# Fitting a nanobody to an acidic face of a CdiI immunity protein

An acidic surface poses a chemical problem: its carboxylates are well solvated, and a binder must repay any water it strips from them. The target here, a CdiI immunity protein domain-containing protein, offered a largely helical site where glutamates lay alongside a tryptophan and a short loop. The binder was a 123-residue nanobody.

Target sequence: MSIYSNIDKYIDYFSNTNREFCIIVSGYPEYEDELYNFIDEVYKSDLLKKDYRPYLESLEDSEELFNIIGTEEIIEYIDMADFETVKALLTYYVRWHRFDDEAWEWVAETGIFFKLLNRIKEIVG

Starting nanobody: QVQLQESGGGLVQAGDSLRLSCAASGRTVRLKAMGWFRQAPGKEREFVAASSGITYYADSVKGRFTISRNNAKNTVYLQMNSLKPEDTAVYYCVAAPKYLIRRVLLPEDVDYWGQGTQVTVSS

A model of the two together, with the target as the first chain:
Amino acid sequence: MSIYSNIDKYIDYFSNTNREFCIIVSGYPEYEDELYNFIDEVYKSDLLKKDYRPYLESLEDSEELFNIIGTEEIIEYIDMADFETVKALLTYYVRWHRFDDEAWEWVAETGIFFKLLNRIKEIVG
Amino acid sequence: QVQLQESGGGLVQAGDSLRLSCAASGRTVRLKAMGWFRQAPGKEREFVAASSGITYYADSVKGRFTISRNNAKNTVYLQMNSLKPEDTAVYYCVAAPKYLIRRVLLPEDVDYWGQGTQVTVSS
């Protein structure tokens, strides 16, 4: 099943930002199976934009984007983003885990995954 | 109940540096955000810096102050360089059990407050 056929399931999962997306075991996050399944499906899909960082850096508003990417202002930015930008942002947040293994918890709890998935559904549906 | 204990305040000359520390104790909940507010005499409490996934700074301290955090010890630090008389204030450690993603926090955004440590910067 593609991530697109599962998108409503993942929207529902991320809609509850009070969910315990992970627990800390011996100093490391252990995420819920549903979150790991979501990440795996992103990696197997065309939503994963491998050139995401050069793409985001090429945007006319790149400097402002990188100033807001870790703030609540990104939520309103996503509302108006086109499909390629949404894919690049999704990839940015998914790949941030390479630098901070608690990053997915932050992205989920702040509602960014929920917003990205809703925007994807708006564009493709 | 969470208790926040600040240390490292004092009297210094303009241009000097200080490092503030804050340790959290007595908690049963994970503190995902920790940071600092300050209150100068006769003024309202104002946001200084926070660590909440990433770091945030008030414009007045950017480039001079650095927040850092030791999650294993629930401790946050504020390195204050190039201090000015305008930095004179009581500095409060703050914390929340959720991630905060505002560039500038308001006092109502945080759940826990320390008792404060005085920083005085003379000319």

All structures and binding outcomes here were computed, and none was measured. Residues are numbered sequentially along each chain, without an antibody numbering scheme. Mutations were always in the binder, and the contact partners named for them belong to the target.

## CDR2 and CDR3 around the target's Trp106 and Glu72

The first variant combined S52A and I101L. Ser52 in CDR2 made a backbone hydrogen bond to Trp106. Ile101 in CDR3 rested against Thr71, Glu72, Trp106 and Thr110, with a backbone-to-backbone hydrogen bond to Glu72. Against the running best, still the starting design, this variant lost on predicted affinity. Ala52 kept its bond, while Leu101 kept the packing and reached Gly70 but lacked the bond to Glu72. That loss may have mattered, though the two mutations were not separated.

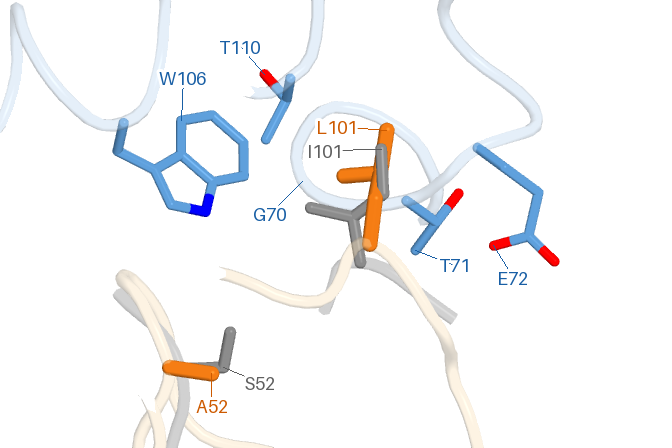
S52A and I101L, with old side chains in gray, new ones in orange, and target residues including Glu72 and Trp106 in blue. These views use one predicted model apiece and draw its polar contacts as dashes; only those that persist from model to model count as bonds in the text.

Next came S52D and G53L, replacing that same serine and a glycine that only grazed Asp100 and Trp106. The binder ended up binding far worse in the prediction, with no reliable pose. Aspartate could have been repelled by the acidic surface, or leucine could have been too large for a glycine's space.

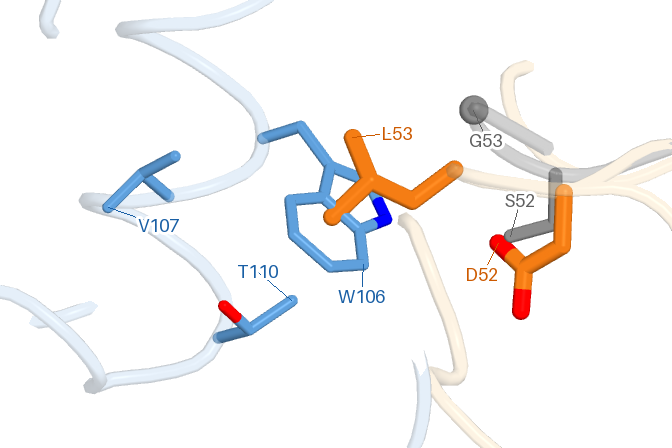
S52D and G53L laid onto the earlier pose, near the target's Trp106, Val107 and Thr110.

R102K changed a CDR3 arginine that lay against Glu72. Grafting it onto the running best improved the modelled grip on the target, and it was carried forward. Lysine preserved the positive charge but hardly reached Glu72, so the contacts did not explain the gain.

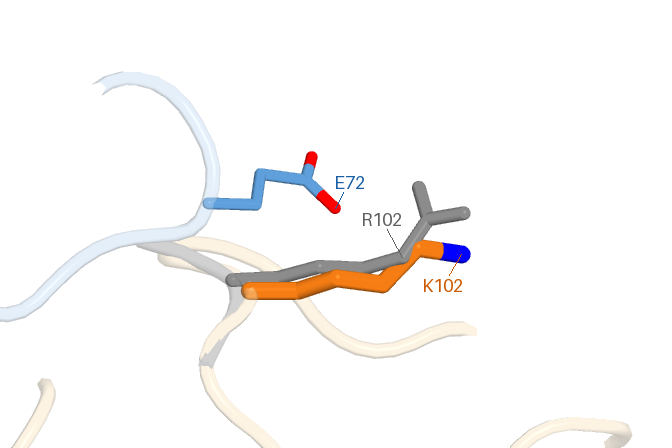
R102K beside the target's Glu72.

G53T was then paired with Y99I. Gly53 just brushed Trp106, whereas Tyr99 in CDR3 lay across Glu105, Trp106 and Glu109, hydrogen bonding to Glu105 and, through the backbone, to Glu109. The binder with this pair was predicted to underperform the running best by a wide margin and could not be placed with confidence. Isoleucine offers neither tyrosine's flat ring nor its hydroxyl, although a branched threonine at 53 might also have interfered.

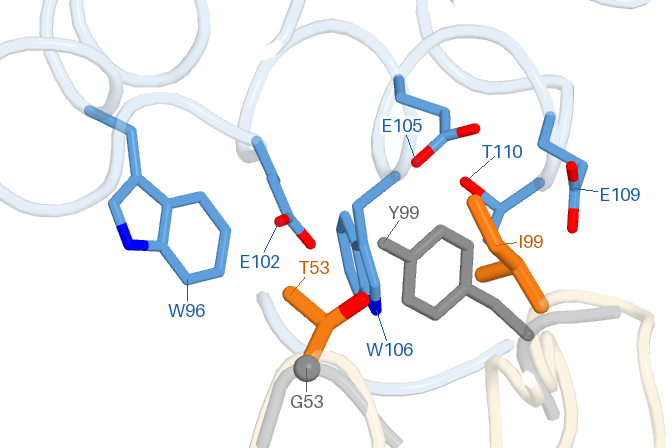
G53T and Y99I laid onto the earlier pose, with target residues including Glu105, Trp106 and Glu109.

## The target's Gly70–Glu72 stretch

Another variant joined I54S with I101L. Ile54 in CDR2 contacted Gly70, Trp96 and Trp106, and Ile101 still sat against Thr71, Glu72, Trp106 and Thr110. Compared with the running best, the pair produced tighter predicted binding, and both were kept.

Ser54 made only faint contact with Gly70. Leu101 packed against Thr71, Trp106 and Thr110, this time retaining the backbone bond to Glu72. Elsewhere in the binder, Lys102 settled against Glu72 and Ser52 lost its bond to Trp106. A smaller residue at 54 may have let the loops seat differently. Since I101L had now appeared in both a loss and a gain, its effect could not be read apart from its companions.

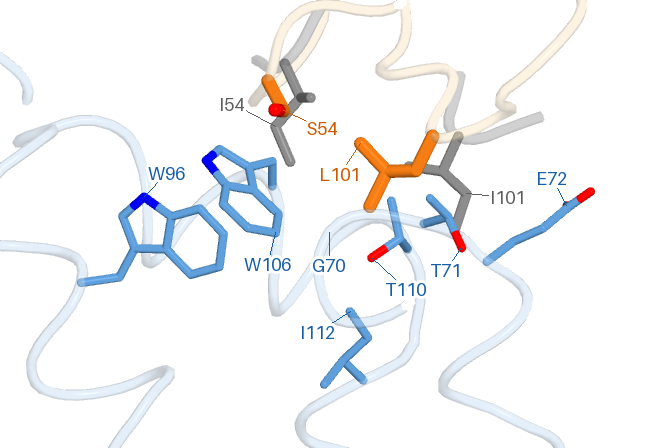
I54S and I101L, with target residues including Gly70, Thr71, Glu72 and Trp106.

Y56R and K102R followed. Tyr56 in CDR2 hydrogen bonded to the backbone of Gly70, and Lys102 leaned on Glu72. Against the running best, this variant won on computed affinity and took its place, returning position 102 to its original arginine.

Arg56 lay against Thr71, and Arg102 against Glu72. The binder's Ser54 now packed against Gly70 and took over the hydrogen bond to its backbone, while Leu101 regained packing with Glu72. This rearrangement, or the extra positive charge facing an acidic target, could account for the gain, but neither mutation was isolated.

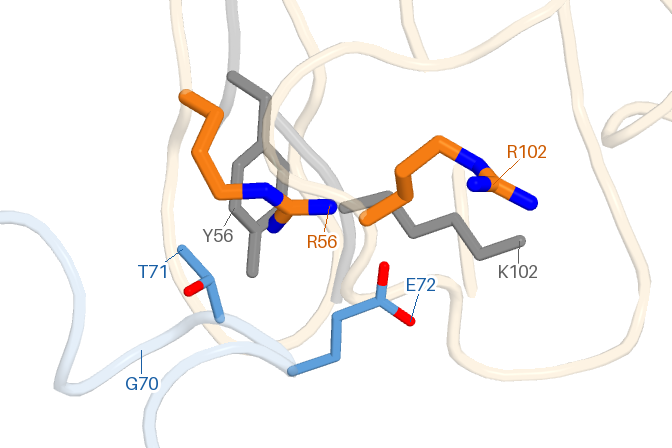
Y56R and K102R along the target's Gly70, Thr71 and Glu72.

L101N put an amide of similar size in place of the leucine touching Thr71, Glu72, Trp106 and Thr110. The binder ended up binding about as well as before in the model, and leucine stayed. Asn101 held the backbone bond to Glu72, packed against Glu72 and Trp106, and hydrogen bonded to Trp106 and Thr110. The binder's Arg56 also gained a bond to the Gly70 backbone. The new polar contacts apparently offset the reduced packing and the cost of desolvating an amide.

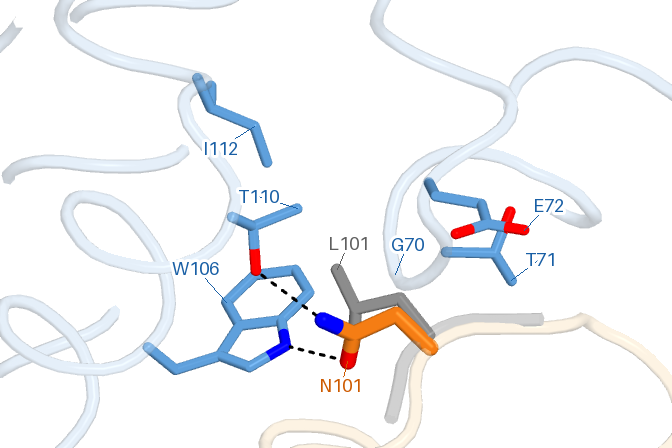
L101N, with target residues including Glu72, Trp106 and Thr110.

S54Y and R56H altered the serine bonded to Gly70 and the arginine resting on Thr71. Grafting them onto the running best loosened its predicted grip, so they were dropped. Yet Tyr54 reached Ile69, Gly70, Trp96 and Trp106 and hydrogen bonded to Tyr92, while His56 touched Thr71 and bonded to the Gly70 backbone. These richer contacts did not explain the loss. Histidine is mostly neutral at physiological pH, so the missing charge was one possible cause, and bulk at 54 another.

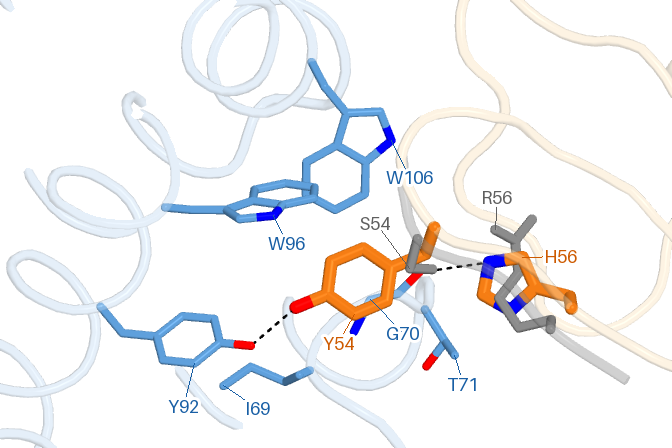
S54Y and R56H, with target residues including Gly70, Thr71, Tyr92 and Trp96.

## The flanking glutamates and their partners

R103G was combined with D109S, both in CDR3. Arg103 formed salt bridges with Glu64 and Glu73 and packed against Thr71, while the binder's Asp109 had no lasting contact with the target. This binder was predicted to underperform the running best severely, and its pose was uncertain. Removing the salt bridges was the likelier cause, though Asp109 could have helped to shape the loop.

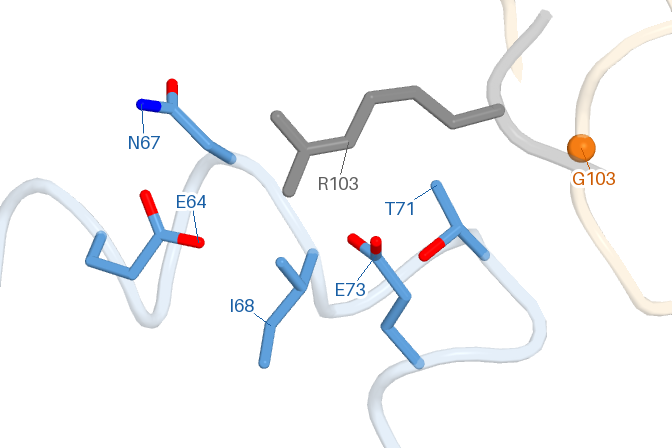
R103G, from the variant also carrying D109S, laid onto the earlier pose near the target's Glu64, Thr71 and Glu73.

R30F and L101R came next. Arg30 in CDR1 touched Ile24 and paired with the target's Glu102 and Glu105, and Leu101 occupied its place between the Thr71–Glu72 segment, Trp106 and Thr110. Compared with the running best, the mutations produced far looser computed binding, with no dependable pose. Phenylalanine cannot form salt bridges, and a long, charged arginine may not have fitted where leucine and asparagine did. Either could have been responsible.

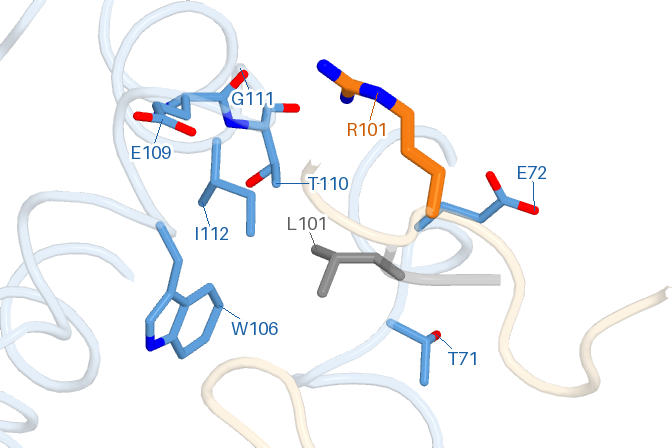
L101R, from the variant also carrying R30F, laid onto the earlier pose near the target's Thr71, Glu72, Trp106 and Thr110.

S54V and Y99K replaced the serine bonded to Gly70 and the tyrosine spanning Glu105, Trp106 and Glu109. Against the running best, the variant lost heavily on predicted affinity and had no trustworthy placement. Valine has no hydroxyl to offer Gly70, and lysine, despite its complementary charge, probably could not cover the surface as a ring did.

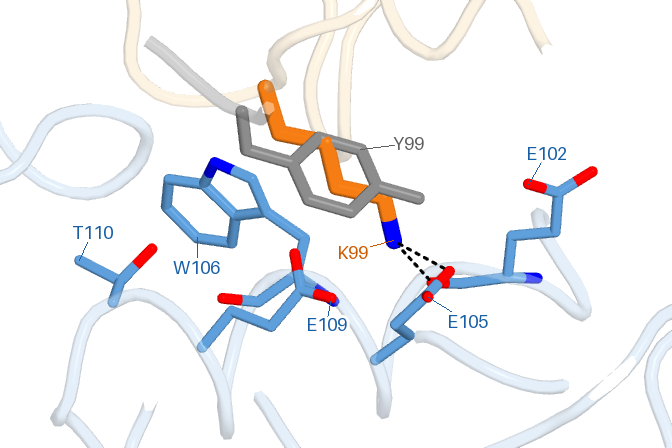
Y99K, from the variant also carrying S54V, near the target's Glu105, Trp106 and Glu109.

Y99R and R103K changed that tyrosine together with the arginine bridging Glu64 and Glu73. The binder ended up binding far worse in the model, which gave no credible pose. Losing the ring may have been enough, although lysine's compact ammonium group might also have spanned the glutamates less well than a guanidinium.

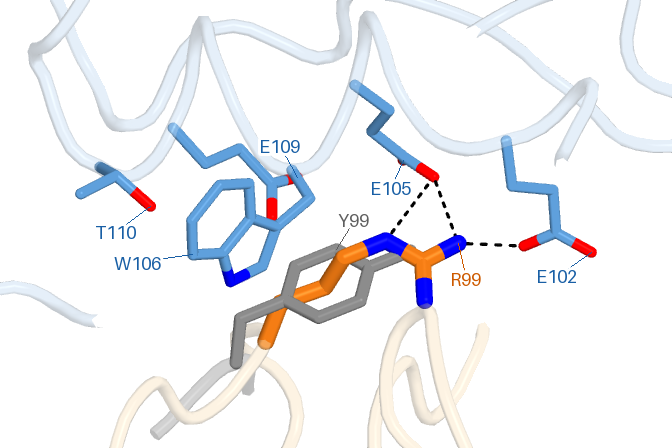
Y99R, from the variant also carrying R103K, near the target's Glu105, Trp106 and Glu109.

R103G was then tried alone, removing the side chain that met Glu64, Glu73 and Thr71. Grafting it onto the running best greatly loosened the predicted grip and left the pose unresolved. This mutation was therefore sufficient for a large loss without D109S. Arg103 probably anchored this edge of the site, though glycine's flexibility could have added to the cost.

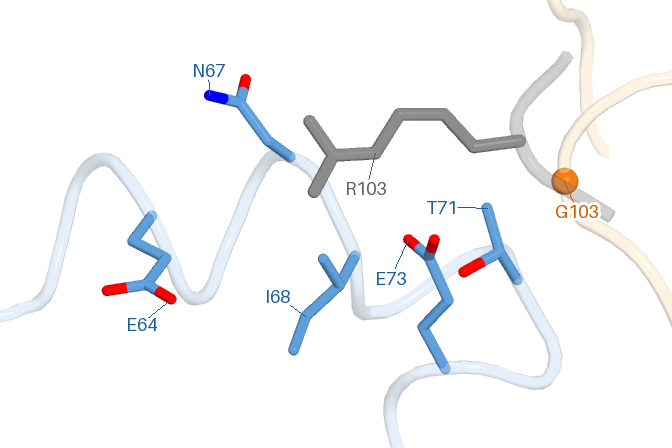
R103G, with target residues including Glu64, Thr71 and Glu73.

S54N and Y99L again changed the partner of Gly70 and the ring lying over Glu105, Trp106 and Glu109. The binder with these mutations fell far short of the running best in predicted binding, and no convincing pose emerged. Leucine's hydrophobicity seemed a poor substitute for an aromatic ring and hydroxyl, but Asn54 may have contributed.

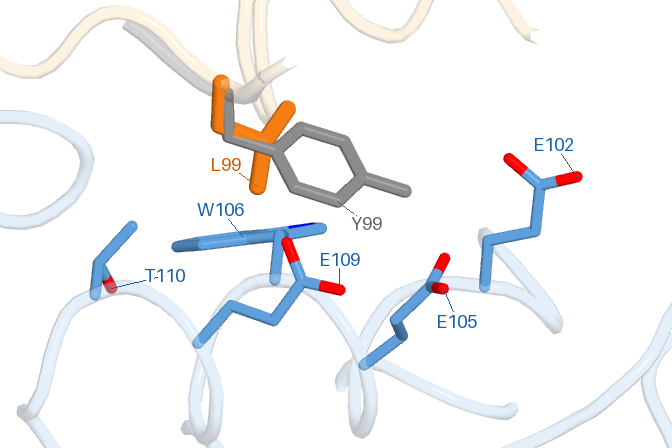
Y99L, from the variant also carrying S54N, laid onto the earlier pose near the target's Glu105, Trp106 and Glu109.

Y99R was also tested alone, replacing the tyrosine that hydrogen bonded to Glu105 and packed on Trp106 and Glu109. Compared with the running best, it produced much looser predicted binding, with no settled pose. Replacing Tyr99 with arginine was thus enough by itself, so R103K could not be judged from the earlier pair. Together with the isoleucine, lysine and leucine variants, this suggested that neither charge nor aliphatic bulk made up for tyrosine's shape and hydrogen bonding.

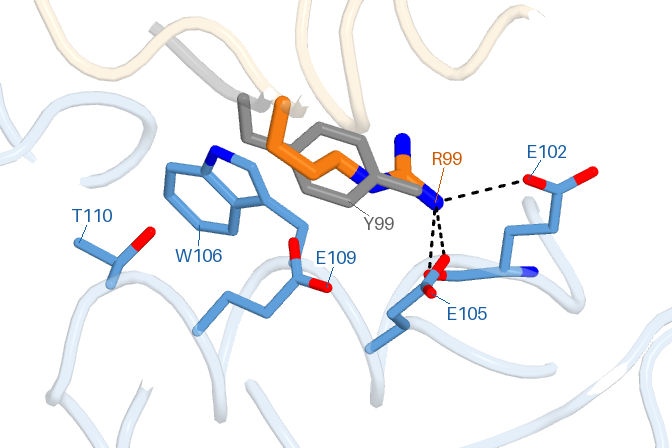
Y99R, with target residues including Glu105, Trp106 and Glu109.

## The interface as a whole

The overall best design differed from the start by I54S, Y56R and I101L. It was predicted to bind far better, with a confidently modelled interface.

Final nanobody: QVQLQESGGGLVQAGDSLRLSCAASGRTVRLKAMGWFRQAPGKEREFVAASSGSTRYADSVKGRFTISRNNAKNTVYLQMNSLKPEDTAVYYCVAAPKYLLRRVLLPEDVDYWGQGTQVTVSS

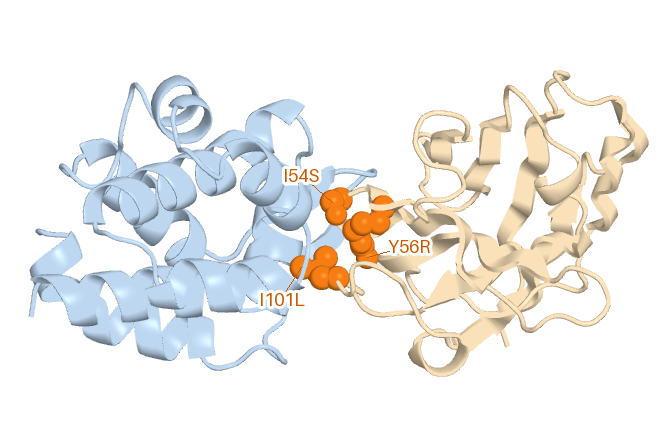
The final complex, with the target in pale blue, the binder in pale orange and the changed side chains as orange spheres.

The predictions favored positive side chains placed to meet particular glutamates. The binder's Arg103 bridged the target's Glu64 and Glu73, Arg30 paired with Glu102 and Glu105, and Lys32 paired with Glu105 and Glu109. The binder's framework Lys73 also reached the target's Glu102. Of these, only Arg103 was tested alone.

Between those charges, the predictions favored tyrosine at binder position 99 and a medium-sized, uncharged residue at 101, leucine or asparagine, with its backbone bonded to the target's Glu72. Along the target's Gly70–Glu72 stretch, they favored a small serine at 54 combined with arginine at 56, and accepted arginine or lysine at 102.

The clearest changes to avoid were stripping the side chain from Arg103 and trading Tyr99 for a positive charge. Aliphatic residues at 99, side chains at Gly53, aspartate at 52, phenylalanine at 30 and arginine at 101 were also disfavored in the predictions, though only in paired mutations.